User: Which surface of the target does this binder cover? The target is the putative HTH-type transcriptional regulator YusO from Clostridium, and the design is a 76-residue minibinder.

Target: MNKDDYVVRAQTALWNTSMKIGEKVKSELQEFGVTETQFSMLDLLSKKESHKVTDLAEKMGVKPSAVTTMIDRLANNGLVSRRHSENDRRAVLVSITEEGREVISKFEGKCRSVIKSYLSHLEPNELEALATIYEKLGNIDE

Starting binder: SPNKDRAKELFVRALFQLEQGDAKGASETIKELISTLKKAGASKEAINHAKAARRSVNNESRSKFNLFMTTLLLLQ

Here is the predicted structure of the unmutated complex.
């Protein structure tokens, strides 16, 4: 086997393992009752106390109706709330709820747990080698 | 970080474009996402998933899953 064959083998193994872990994590997301798109919106909303729907639509380059549709779905699940601005009744403000933040937190914890579970099948010397390899790759300057 | 915040906006935009069948728009959005991720110091693995998402914009399910993988790796 030449070096290029080992590179292809490593690329394939890395890709397949990542996809397998990702599928497990995605299935856990479905248990929270949210899609990938809904989760990504929740994560975006968590950055501030509130967001104007029109500001979100502008930043994302989509129609306000598309944002409103997604917000309706999240609100029906109790993950976001909305209110009208006191100074401009036409302005709709959206905030993530405590339940919405809990979904993000629990999901992040589940991701770590899934990864830990996969890694727990490795022997200590294998874990040391893996960490060393990843540290080496992380230091590559491109 | 400002670059991570922008990346989150681009994630949601790309997902909306893919769901509407706008593969051309999604491809351009993911191109900007890749540049933004590099500026944010995202891992090579995260960037590779974004590239895979761009290559698969005509397969909504595959492209969205690769964007999801990029998001997971950015949360790390």
């Amino acid at each position: 086997m030449n070096k290029d064959d080992y590179v292809v083998r490593a690329q394939t193994a890395l890709w397949n393992t990542s996809m397998k872990i990702g599928e497990k994590v995605k299935s856990e997301l479905q248990e929270f009752g949210v899609t990938e798109t809904q989760f990504s919106m929740l994560d975006l909303l968590s950055k501030k106390e509130s967001h104007k729907v029109t500001d979100l639509a502008e930043k994302m380059g989509v129609k306000p109706s598309a944002v409103t549709t997604m917000i309706d779905r999240l609100a029906n699940n109790g993950l976001v709330s909305r209110r009208h601005s006191e100074n401009d009744r036409r302005a709709v403000l959206v905030s993530i709820t405590e339940e919405g933040r809990e979904v993000i937190s629990k999901f992040e914890g589940k991701c770590r747990s899934v990864i830990k579970s996969y890694l727990s099948h490795l022997e200590p010397n294998e874990l040391e080698a893996l960490a060393t390899i990843y540290e080496k790759l992380g230091n590559i300057d491109e | 970080s400002p670059n991570k915040d922008r990346a989150k906006e681009l994630f949601v935009r790309a997902l909306f474009q893919l769901e509407q069948g706008d593969a051309k728009g999604a491809s351009e959005t993911i191109k900007e996402l890749i540049s933004t991720l590099k500026k944010a110091g995202a891992s090579k693995e995260a960037i590779n998933h974004a590239k895979a998402a761009r290559r698969s914009v005509n397969n909504e399910s595959r492209s969205k899953f690769n964007l999801f993988m990029t998001t997971l790796l950015l949360l790390q």

Model: A mostly helical surface. Binder helix 1 lies across target Thr37, Asp43 and Met60, helix 3 meets Trp15, and helix 4 covers Gly22, Val25 and Phe107. Every structure and outcome here is a computed prediction, not a laboratory measurement.

User: If we mutate binder glutamate 19 to tyrosine and phenylalanine 65 to glutamate, do we lose affinity?

Model: Yes, predicted affinity falls sharply. Glu19 hydrogen-bonds to target Thr37, and Phe65 rests against target Met19, Gly22, Glu23 and Lys26. The variant cannot be placed reliably, and neither mutation can be singled out.

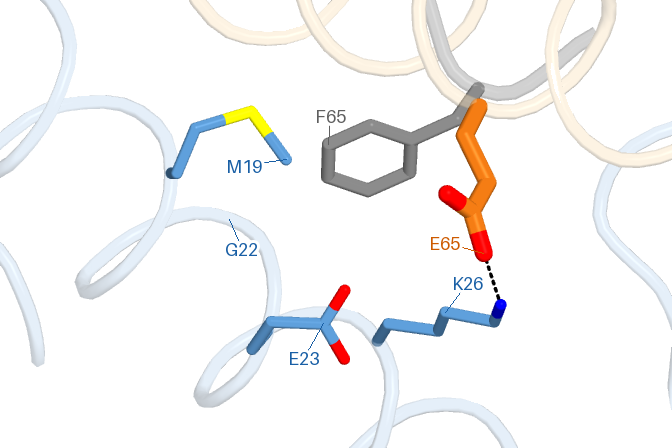
Phenylalanine 65 to glutamate, old side chain gray and new orange, with target Met19, Gly22, Glu23 and Lys26 in blue. In every panel, a dashed line is a polar contact in that particular model; some don't hold up in repeat predictions, and the text doesn't count them.

User: Would the lysine 8 to arginine variant bind less well than the starting design?

Model: No, it is predicted to bind better, and becomes the parent sequence. Arg8 keeps the salt bridge to target Asp43, stays near Lys47 and adds packing against Leu44. Its broad guanidinium group may fit this spot better.

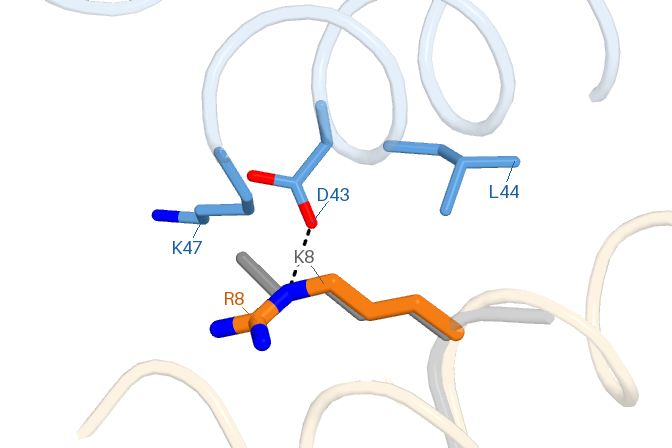
Lysine 8 to arginine, with target Asp43, Leu44 and Lys47.

User: Does leucine 75 to arginine weaken or strengthen the grip?

Model: It weakens the predicted grip. Contact with target Phe39 gives way to salt bridges with Asp43 and Glu108, near the like-charged Lys47, and binder Phe68 leaves target Lys26. The charge pairs may not repay the lost packing.

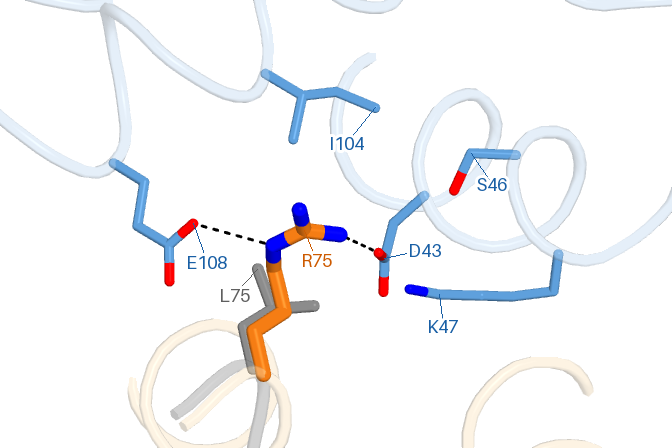
Leucine 75 to arginine, overlaid on the new pose, with target Asp43, Lys47 and Glu108.

User: Label valine 12 to serine with arginine 13 to asparagine as gain, loss or neutral.

Model: A large predicted loss, with no dependable pose. Val12 nestles among target Ser40, Met41, Leu44 and Met60, while Arg13 hydrogen-bonds to the target backbone. Short polar replacements probably cannot do both jobs.

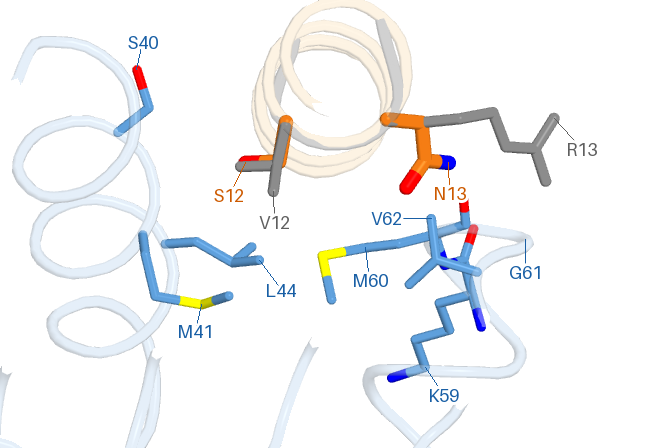
Valine 12 to serine and arginine 13 to asparagine, overlaid on the earlier pose, with target Ser40, Met41 and Met60.

User: Would phenylalanine 65 to methionine with leucine 75 to arginine disrupt binding?

Model: No, predicted binding improves, and both join the parent sequence. Arg75 again trades target Phe39 for Asp43 and Glu108. Met65 retains target Gly22 and Glu23 but releases Met19 and Lys26. Since Arg75 alone hurts, methionine makes the difference here, perhaps by fitting more flexibly against the helix.

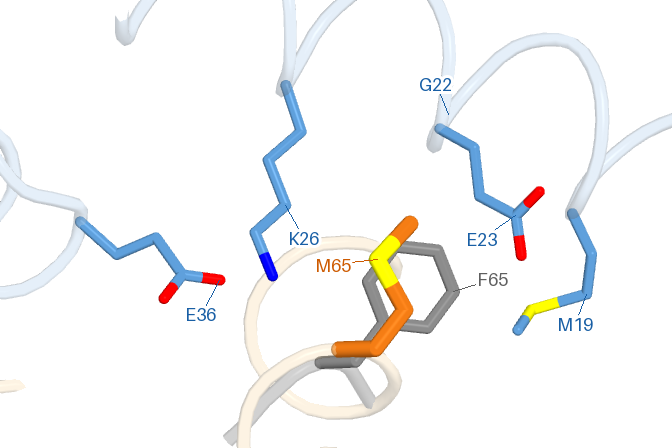
Phenylalanine 65 to methionine, with target Met19, Gly22 and Glu23.

User: If we change valine 12 to lysine and methionine 65 to aspartate, do we lose affinity?

Model: Yes, predicted affinity drops steeply, and the pose becomes uncertain. Val12 sits against target Met41 and Met60, and Met65 against target Gly22. Burying charges at such close contacts is probably costly.

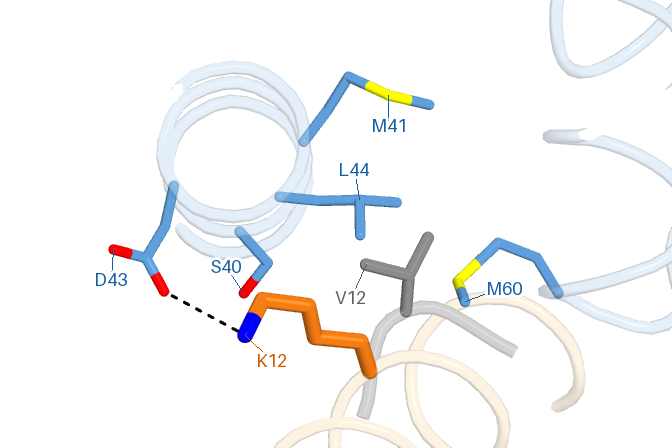
Valine 12 to lysine, with target Ser40, Met41 and Met60.

User: Would asparagine 48 to tryptophan with histidine 49 to asparagine bind less well than the parent sequence?

Model: Yes, far less well in the prediction. Asn48 grazes target Trp15, while His49 lies against Trp15 and Met19. Neither replacement holds a stable contact, the binder shifts, and its Glu45 loses a hydrogen bond to target Ser18.

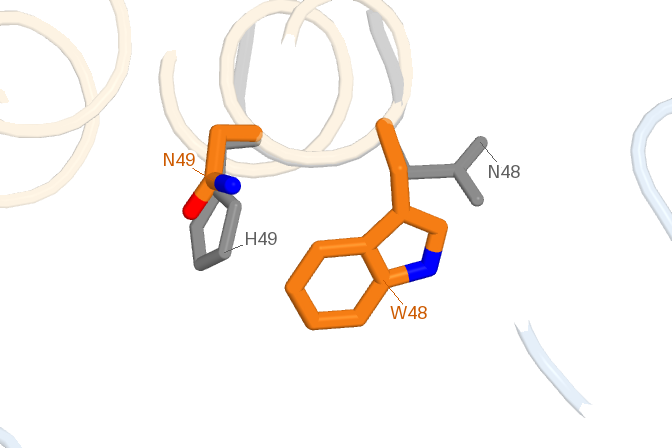
Asparagine 48 to tryptophan and histidine 49 to asparagine, with the old binder overlaid on the new pose.

User: Do arginine 13 to phenylalanine and leucine 72 to valine together weaken or strengthen the grip?

Model: They weaken the modelled grip. Phe13 touches target Met60 and Val62 but cannot supply arginine's hydrogen bonds to the backbone. Val72 loses leucine's contact with target Phe107. Either loss could matter.

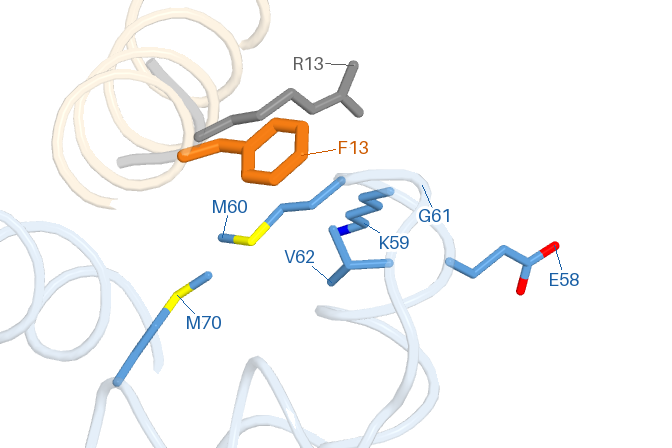
Arginine 13 to phenylalanine, with target Lys59, Met60 and Val62.

User: Is valine 12 to serine with leucine 15 to asparagine a gain, a loss or neutral?

Model: A predicted loss. Ser12 hydrogen-bonds to target Ser40 and keeps Met60 but loses Met41, while Asn15, like leucine, touches target Thr37. New hydrogen bonds apparently do not make up for lost nonpolar surface.

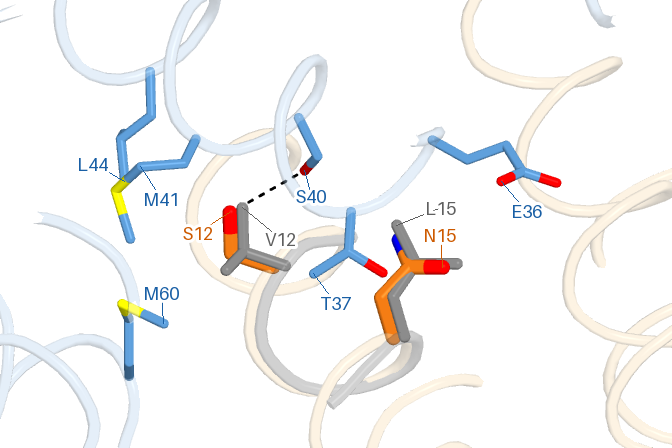
Valine 12 to serine and leucine 15 to asparagine, with target Thr37, Ser40 and Met41.

User: Would phenylalanine 16 to tyrosine with phenylalanine 68 to leucine disrupt binding?

Model: No, predicted binding strengthens, and both enter the parent sequence. Tyr16 keeps target Val62 and Ala66 and adds Met70. Leu68 exchanges target Lys26 for Phe39, staying against Val25, Leu29 and Phe107. Binder Ser61 gains a hydrogen bond to target Lys26, and binder Lys64 reaches target Glu36. Leucine may let helix 4 settle better, though this trial isolates neither mutation.

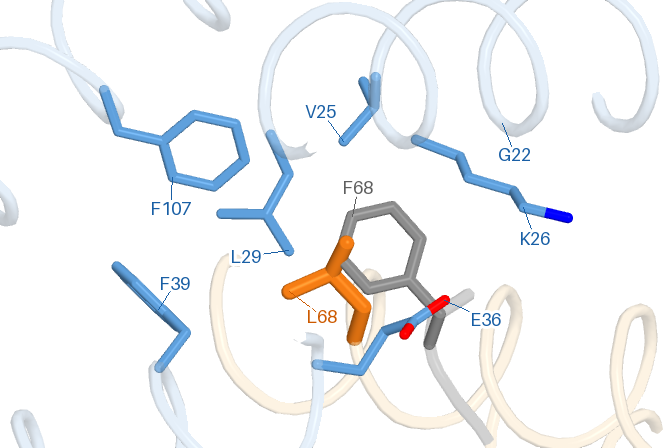
Phenylalanine 68 to leucine, with target Val25, Leu29, Phe39 and Phe107.

User: If we change arginine 6 to histidine and lysine 64 to asparagine, do we lose affinity?

Model: Yes, computed affinity falls greatly. His6 loses arginine's hydrogen bond to the target Lys59 backbone. Asn64 still touches target Glu36 but, being uncharged, forfeits the salt bridge.

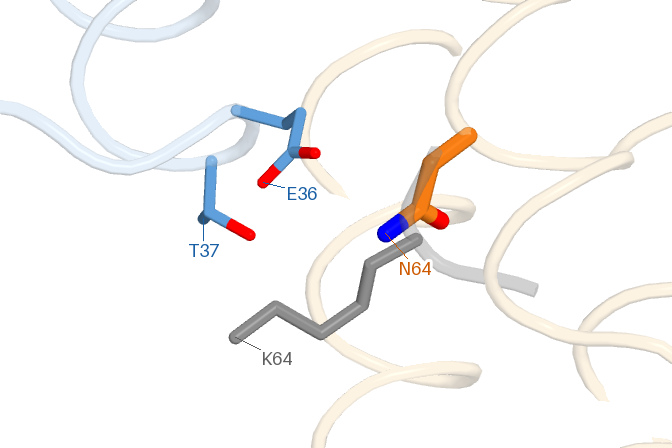
Lysine 64 to asparagine, with target Glu36 and Thr37.

User: Would the leucine 72 to alanine variant bind less well than the parent sequence?

Model: Yes, it is expected to bind far less well. Leucine meets target Phe39 and Phe107, whereas alanine touches only Cys111, probably leaving a hydrophobic gap.

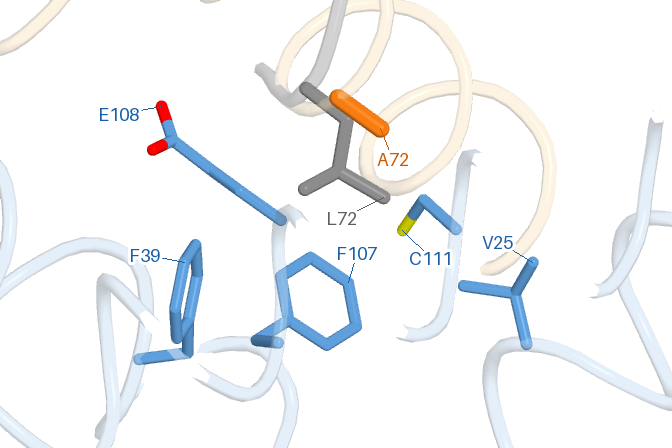
Leucine 72 to alanine, with target Phe39, Phe107 and Cys111.

User: Does arginine 13 to lysine with arginine 62 to proline weaken or strengthen the grip?

Model: It greatly weakens the predicted grip. The local contacts do not explain why: Lys13 retains the hydrogen bond to target Met60, and Pro62 keeps target Met19 and adds Trp15. Proline may distort helix 4, where binder Ser61 and Lys64 lose their polar bonds.

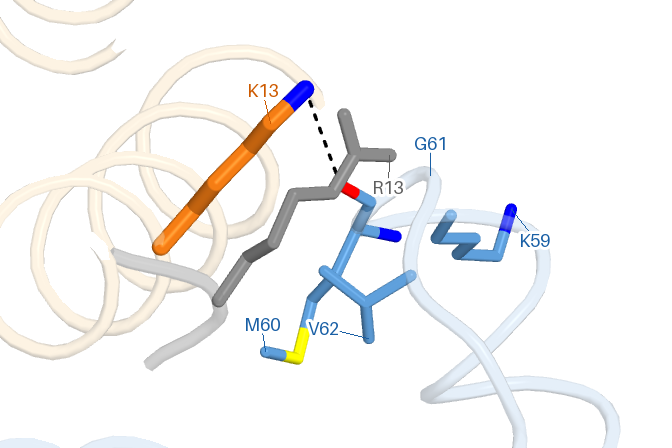
Arginine 13 to lysine, with target Lys59, Met60 and Gly61.

User: Label arginine 8 to tyrosine with serine 61 to aspartate as gain, loss or neutral.

Model: A large predicted loss. Tyr8 lies against target Asp43 and Lys47 without arginine's salt bridge, and Asp61 merely brushes target Lys26, where serine makes a hydrogen bond.

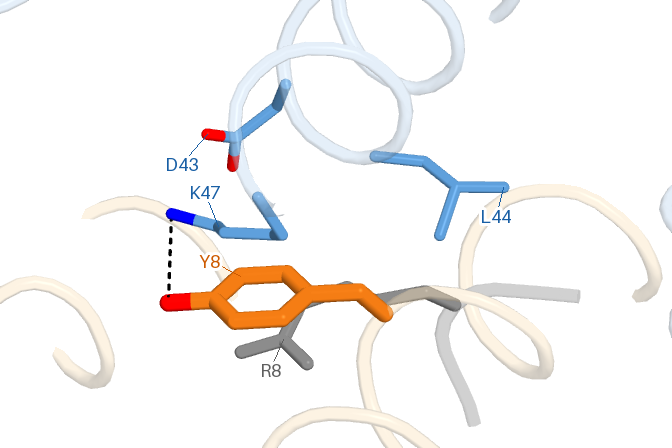
Arginine 8 to tyrosine, with target Asp43, Leu44 and Lys47.

User: Would glutamate 19 to tryptophan disrupt binding?

Model: Yes, predicted binding is severely disrupted, leaving no trustworthy pose. Glu19 hydrogen-bonds to target Thr37, and a bulky ring probably cannot fit there, consistent with the earlier trial containing tyrosine.

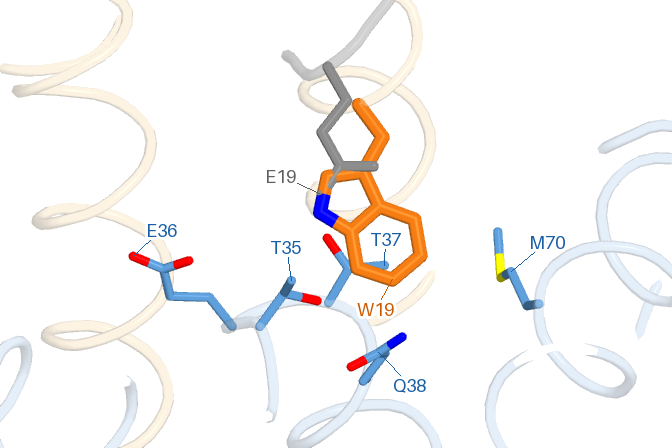
Glutamate 19 to tryptophan, overlaid on the earlier pose, with target Glu36, Thr37 and Gln38.

User: If we mutate leucine 72 to lysine, do we lose affinity?

Model: Yes, modelled affinity falls sharply. Like alanine, lysine touches target Cys111 instead of Phe39 and Phe107. Length alone seems no substitute for leucine's nonpolar bulk.

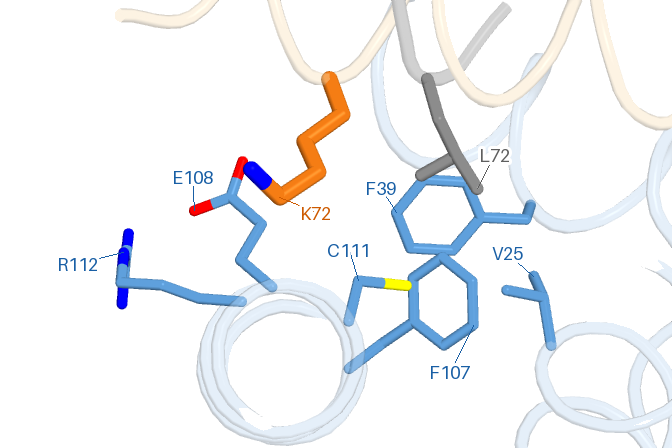
Leucine 72 to lysine, with target Phe39, Phe107 and Cys111.

User: Would arginine 8 to tyrosine with methionine 65 to tyrosine bind less well than the parent sequence?

Model: Yes, predicted binding is far weaker. Tyr8 again lacks the salt bridge to target Asp43. Tyr65 shifts from target Met19 and Glu23 toward Ser18 and Ile21, and binder Leu68 loses target Leu29 and Glu36, suggesting that the ring displaces helix 4.

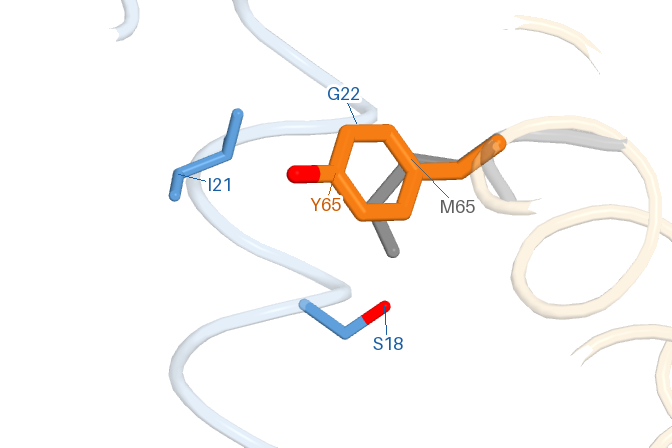
Methionine 65 to tyrosine, overlaid on the new pose, with target Ser18, Ile21 and Gly22.

User: Does glutamate 9 to aspartate with lysine 64 to histidine weaken or strengthen the grip?

Model: It greatly weakens the computed grip. Asp9 still touches target Lys59, while His64 touches target Glu36 without the salt bridge. That echoes the Asn64 variant, though both trials include another mutation.

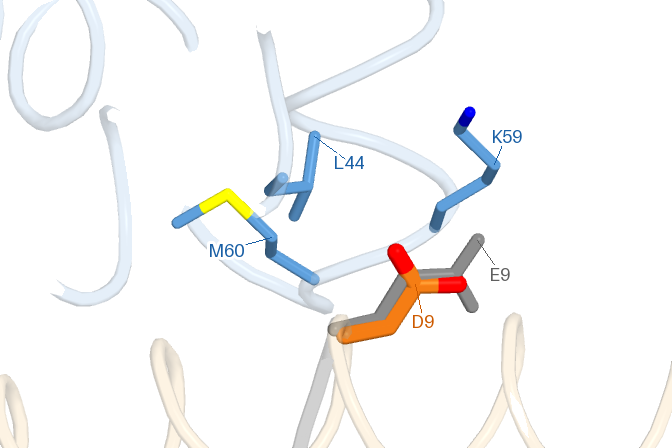
Glutamate 9 to aspartate, with target Leu44, Lys59 and Met60.

User: Is glutamate 9 to alanine with threonine 71 to valine a gain, a loss or neutral?

Model: Neutral in the prediction, so the parent sequence stays. Ala9 keeps target Lys59 and adds Met60, and Val71 keeps target Phe39 and adds Asp43. The charge at binder position 9 appears dispensable here.

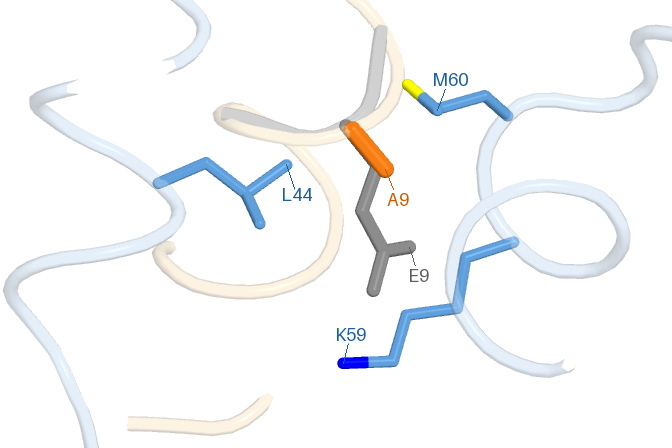
Glutamate 9 to alanine, with target Leu44, Lys59 and Met60.

User: Which design is best overall?

Model: The one carrying Arg8, Tyr16, Met65, Leu68 and Arg75. It is predicted to bind far better than the start, with a confidently modelled interface.

Its sequence: SPNKDRARELFVRALYQLEQGDAKGASETIKELISTLKKAGASKEAINHAKAARRSVNNESRSKMNLLMTTLLLRQ

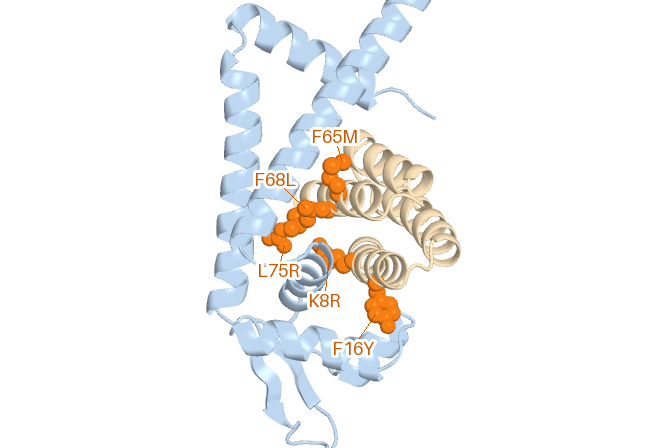
The final complex, target pale blue and binder pale orange, with side chains that differ from the start as orange spheres.

User: What does this target want from a binder?

Model: The predictions favor well-fitted hydrophobic contacts: binder Val12 against target Met41 and Met60, an aromatic ring at 16 against target Val62, flexible Met65 over target Gly22, and leucines at 68 and 72 against target Phe39 and Phe107.

Around these, they favor binder Arg8, Glu19, Ser61 and Lys64 pairing with target Asp43, Thr37, Lys26 and Glu36 respectively, and binder arginines 6 and 13 reaching the target backbone. Much of this rests on paired mutations, and binder Arg75 is favored only alongside Met65.

They disfavor small or charged residues at binder position 72 and large rings at 19. Less directly, they argue against polar residues at 12, acids at 65, proline at 62, and disturbing helix 3 beside target Trp15.